User: The target is an ArsR family DNA-binding transcriptional regulator from Acetoanaerobium noterae: MDSNTPTSTVLKPDKYNHLSKVCKALSSPKRLLIIDLICDGPKPVEKIANRSGMTIANTSQHLQTLLEAKFVKFEKKGLYSIYRLSNPAVENILHNIQDL

The starting antibody Fv, numbered sequentially along each chain, is: VH: QVQLQQSDAELVKPGASVKISCKASGYGSITLYIHWAKQKPEQGLEWIGYIVLGDGETKYNEKFKGKATLTADKSSSTAYMQLNSLTSEDSAVYFCKRGESPHWGQGTTLTVSS VL: DIQMTQSPASLSVSVGETVTITCRASENVGIDLAWYQQKQGKSPQLLVYATQVLQDGVPSRFSGSGSGTQYSLKINSLQSEDFGSYYCQHDKNLPWTFGGGTRLEIK

Advisor: All structures and outcomes here are computed predictions, with no experimental check.

User: Predict the effect of heavy-chain G99N on complex formation.

Advisor: Complex formation is predicted to be about unaffected, so the starting design remains the reference, the best so far. Glycine only grazes target D40, whereas asparagine rests against it and hydrogen-bonds to it. Heavy-chain E100 and S101 lose their own D40 contacts, which may cancel the gain.

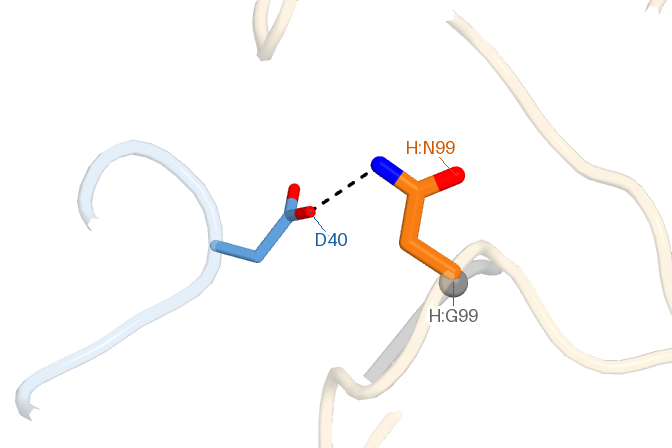
Heavy-chain G99N beside target D40, with the old side chain gray, the new one orange and the target residue blue. These views use one predicted model apiece and draw its polar contacts as dashes; only those that persist from model to model count as bonds in the text.

User: True or false: heavy-chain S29Y with G99Y strengthens binding.

Advisor: False; predicted binding gets weaker. Heavy-chain S29 touches target D36 and hydrogen-bonds to D40, while tyrosine only skims that surface. Heavy-chain Y99 gains contact with target D40 and a hydrogen bond to R51, but neighbouring contacts disappear. The rings may be too bulky, though neither is tested alone.

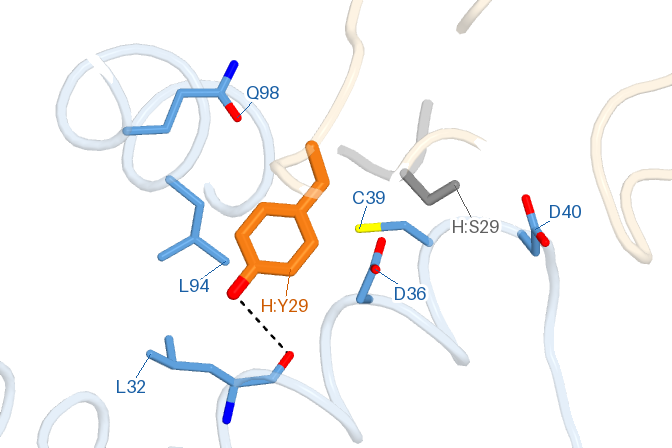
Heavy-chain S29Y near target D36, C39, D40 and Q98.

User: Is light-chain V53I likely to hurt the interaction?

Advisor: No, it is predicted to help, and this becomes the reference. Valine contacts target K77 and I82; isoleucine lies against P44, Y80 and I82. Its extra carbon plausibly fills this hydrophobic patch better.

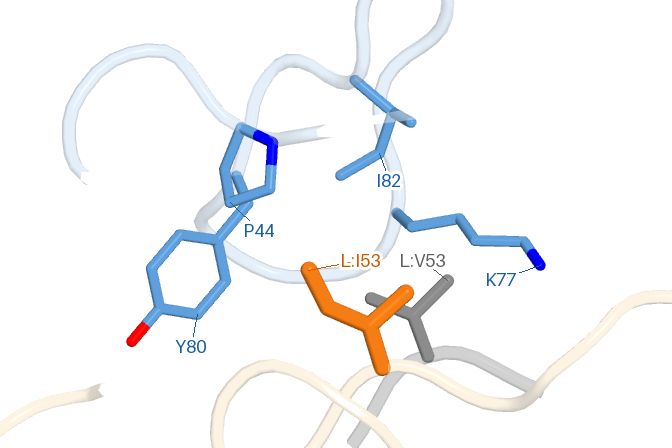
Light-chain V53I among target P44, K77, Y80 and I82.

User: Is heavy-chain I30K with light-chain Y49M and D56L likely to harm binding?

Advisor: Yes, the predicted harm is large. Heavy-chain K30 gains a salt bridge to target D99 but gives up isoleucine's backbone hydrogen bond to D36 and its packing against L94 and Q98. Light-chain L56 cannot keep aspartate's salt bridges to target K77 and R84, while light-chain 49 makes only faint contact either way. The losses probably contribute, in unknown shares.

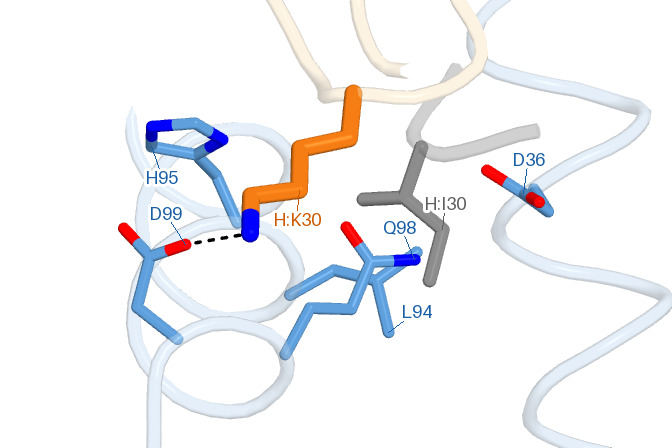
Heavy-chain I30K with target D36, L94, H95, Q98 and D99.

User: Is heavy-chain G28D with S101D an improvement over the reference?

Advisor: No, it is a large predicted setback. In the reference, the heavy-chain G28 backbone hydrogen-bonds to target H95, and heavy-chain S101 touches target D40. The variant cannot be placed reliably, so its contacts are unknown. Repulsion between the new aspartates and target E91 and D40 is one possible cause.

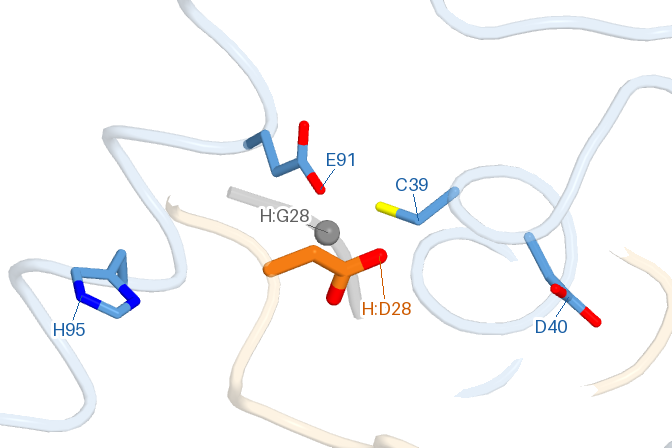
Heavy-chain G28D with target C39, D40, E91 and H95.

User: Categorise heavy-chain I30L: affinity-enhancing, affinity-reducing or affinity-neutral.

Advisor: Affinity-neutral in the prediction, so the reference stands. Leucine keeps the backbone hydrogen bond to target D36 and the packing against L94, H95 and Q98, and also leans on D36. The site seems to accept either hydrophobic isomer.

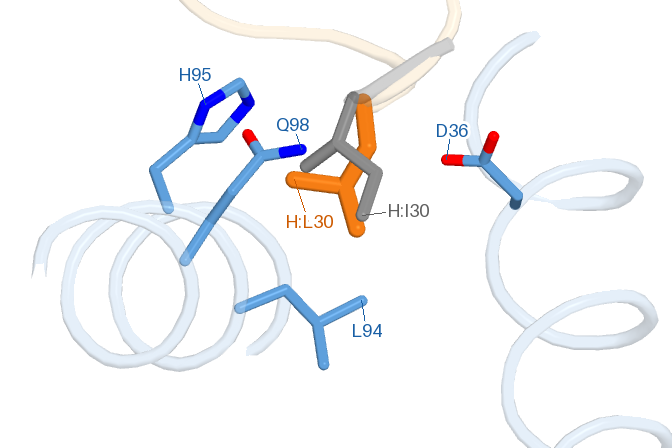
Heavy-chain I30L against target D36, L94, H95 and Q98.

User: What do heavy-chain Y27K and light-chain D32E together do to complex formation?

Advisor: They are predicted to favour it, and both enter the reference. Heavy-chain K27 keeps tyrosine's contacts with target E91 and H95 and now hydrogen-bonds to N92. Light-chain E32 retains the salt bridge to target K47, adding one to R51 and a hydrogen bond to N50. Glutamate's longer reach may suit this basic patch, but the step does not separate the swaps.

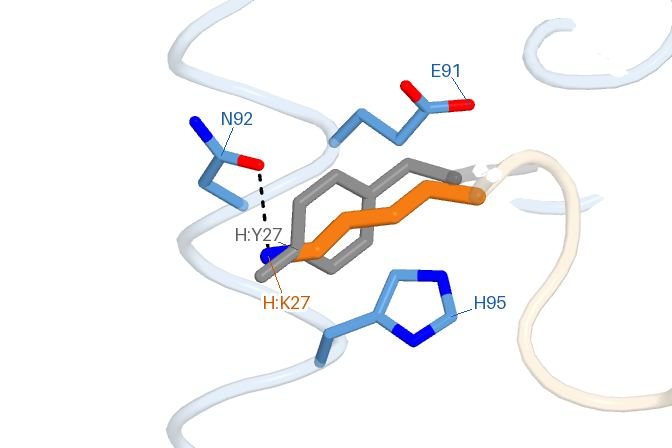
Heavy-chain Y27K beside target E91, N92 and H95.

User: True or false: heavy-chain I30L strengthens binding on this new reference.

Advisor: False; predicted binding is essentially unchanged, and isoleucine stays. Leucine again preserves the contacts with target D36, L94, H95 and Q98. It adds packing against D36, while heavy-chain K27 loses touch with target E91.

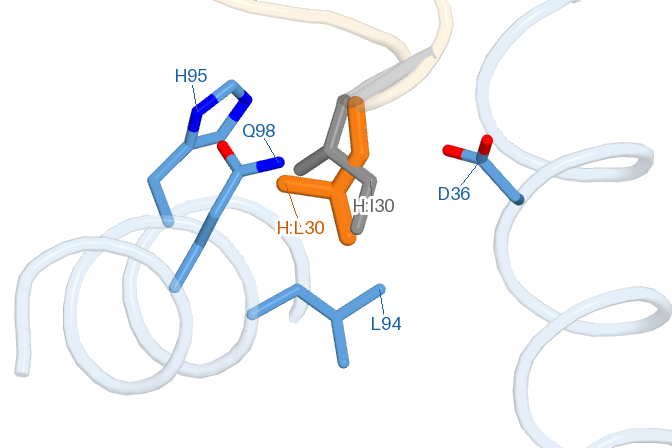
Heavy-chain I30L with target D36, L94, H95 and Q98.

User: Would heavy-chain S29V with light-chain Y49K hurt the interaction?

Advisor: Yes, it is expected to hurt badly, and no dependable binding arrangement emerges. Valine lacks the hydroxyl that lets heavy-chain S29 hydrogen-bond to target D40. Lysine replaces light-chain Y49, which lies against target P42 and bonds to its backbone. Either change could be responsible.

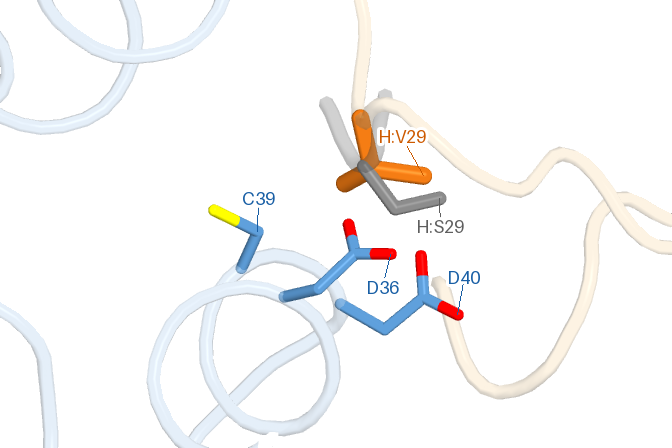
Heavy-chain S29V near target D36, C39 and D40.

User: Is heavy-chain G28I with light-chain E32D likely to be harmful?

Advisor: Yes, very harmful by prediction. Heavy-chain I28 loses glycine's backbone hydrogen bonds to target E91 and H95, and the neighbouring S29 lets go of target D40, suggesting the loop has little room for a side chain there. The shorter light-chain D32 holds target K47 but no longer reaches N50 or R51, which may add to the damage.

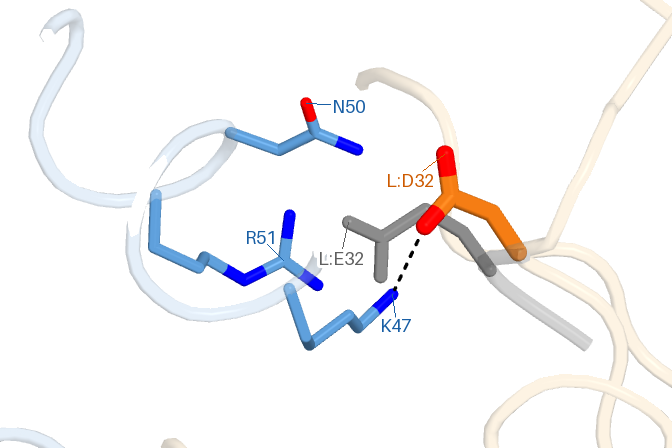
Light-chain E32D facing target K47, N50 and R51.

User: Does heavy-chain G99N improve on the current reference?

Advisor: No, it is predicted to be on par and is not kept. Asparagine again turns glycine's faint contact with target D40 into a hydrogen bond, while the heavy-chain E100 backbone loses its bond to that residue. It looks like an even trade.

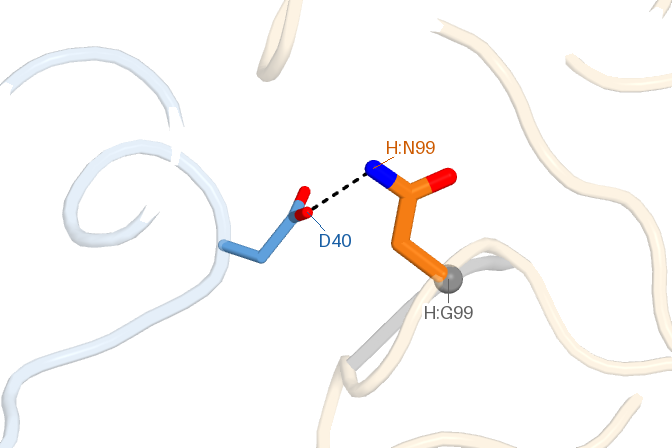
Heavy-chain G99N next to target D40.

User: Is the combination of heavy-chain D55S, G99N and S101G affinity-enhancing, reducing or neutral?

Advisor: It is predicted to enhance affinity and becomes the reference. Heavy-chain N99 hydrogen-bonds to target D40, heavy-chain G101 touches D40 less than serine does, and heavy-chain 55 has no stable target contact before or after. Since G99N alone is neutral, the gain seems to need at least one of the other swaps, but the contacts do not explain it.

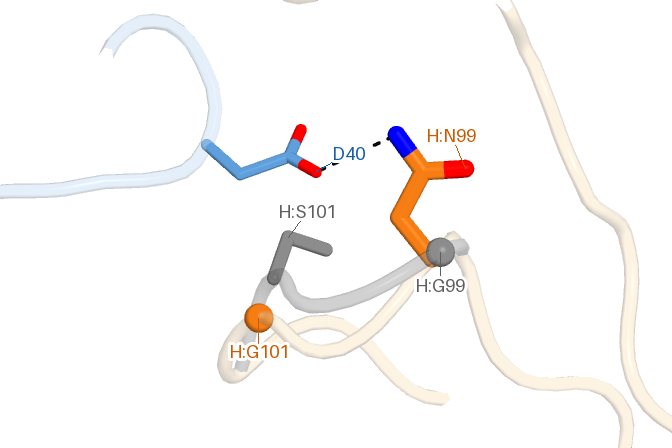
Heavy-chain G99N and S101G around target D40.

User: Predict how light-chain I53F affects complex formation.

Advisor: Complex formation is predicted to be disfavoured. Phenylalanine keeps target Y80 and I82 but exchanges P44 for K77. Light-chain Y49, Q52 and L54 lose their hydrogen bonds to target P42, Y80 and K77, respectively. With valine also trailing isoleucine, this patch appears to prefer an intermediate size.

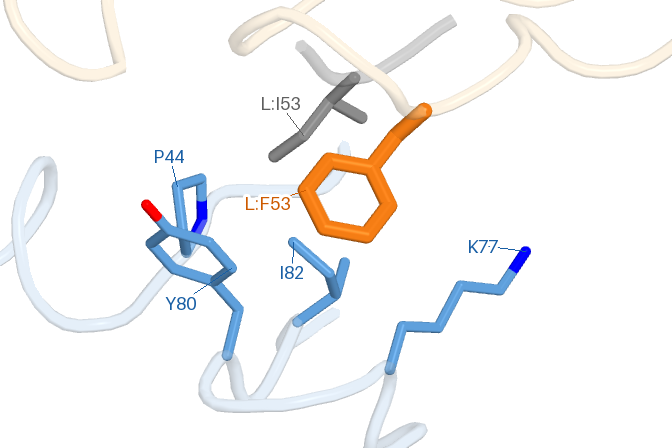
Light-chain I53F among target P44, K77, Y80 and I82.

User: True or false: light-chain I31Q with D91G strengthens binding.

Advisor: False; modelled binding gets much weaker. Light-chain Q31 loses isoleucine's contact with target E46. Light-chain G91 keeps the backbone hydrogen bond to target R51 but has no carboxylate for the salt bridges to K47 and R51. Losing that charge pairing is a plausible cause, though it is not isolated.

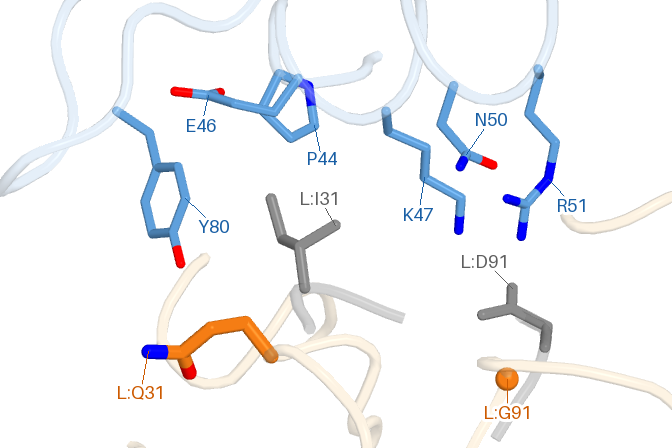
Light-chain D91G and I31Q with target E46, K47, R51 and Y80.

User: Is light-chain Y49N likely to hurt the interaction?

Advisor: Yes, it is predicted to hurt. Asparagine finds a hydrogen bond to target K47 but abandons tyrosine's packing and backbone bond at P42. Nearby light-chain links to target K77 and Y80 also go, so the ring may help seat this part of the binder.

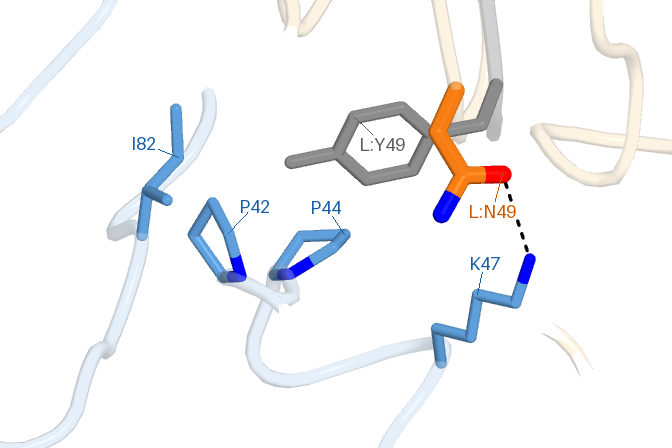
Light-chain Y49N near target P42, P44, K47 and I82.

User: Is light-chain A50L with L54V likely to harm binding?

Advisor: Yes, harm is expected. Light-chain L50 adds target I82 to alanine's contact with P44, but light-chain V54 loses the backbone hydrogen bond to target K77. Heavy-chain S29 and N99 also lose their bonds to target D40, suggesting that the swaps shift how the whole antibody sits.

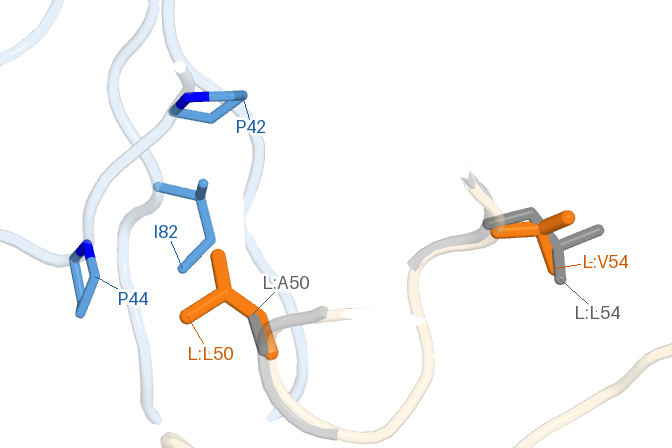
Light-chain A50L and L54V with target P42, P44 and I82, the old binder overlaid on the new pose.

User: Is heavy-chain I30D with light-chain Y49R and D56G an improvement over the reference?

Advisor: No, it is predicted to be far worse, and its position on the target is too uncertain to read contacts from. The swaps put a charge where heavy-chain I30 meets target L94, remove the ring lying on target P42, and delete the acid paired with target K77 and R84. Any of these could contribute.

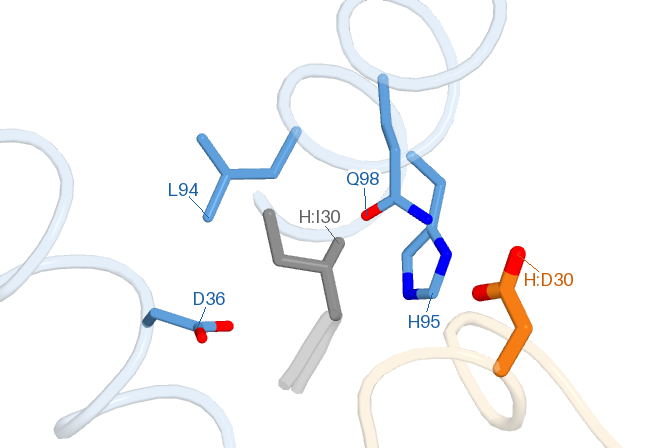
Heavy-chain I30D with target D36, L94, H95 and Q98, the variant overlaid on the reference pose.

User: Which design is best overall?

Advisor: The one carrying heavy-chain Y27K, D55S, G99N and S101G with light-chain D32E and V53I. It is predicted to bind far better than the start, with a confidently modelled interface: VH: QVQLQQSDAELVKPGASVKISCKASGKGSITLYIHWAKQKPEQGLEWIGYIVLGSGETKYNEKFKGKATLTADKSSSTAYMQLNSLTSEDSAVYFCKRNEGPHWGQGTTLTVSS VL: DIQMTQSPASLSVSVGETVTITCRASENVGIELAWYQQKQGKSPQLLVYATQILQDGVPSRFSGSGSGTQYSLKINSLQSEDFGSYYCQHDKNLPWTFGGGTRLEIK

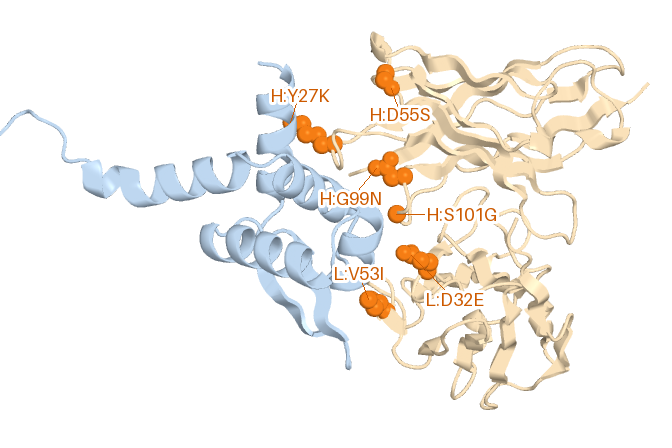
The final complex, with the target pale blue, the binder pale orange and side chains that differ from the start as orange spheres.

User: What does this target want from a binder?

Advisor: The predictions favour acids facing its basic residues: light-chain E32 and D91 and heavy-chain E100 at target K47 and R51, and light-chain D56 at target K77 and R84. The target's P42, P44, Y80 and I82 surface suits closely fitted hydrophobic groups, with tyrosine at light-chain 49, isoleucine at 53 and probably a small residue at 50.

Around target D36 and D40, the favoured partners are small and polar: heavy-chain S29 and T31, with N99 neutral on its own. Along the target helix from E91 to Q98, the best design uses heavy-chain K27, the backbone of G28, and I30, where leucine serves about equally well.

The predictions argue against phenylalanine at light-chain 53 and asparagine at 49. Less certainly, because those swaps come in groups, they also discourage removing the paired acids, enlarging heavy-chain 28 or 29, putting a charge at heavy-chain 30, and adding acids near target D36, D40 or E91.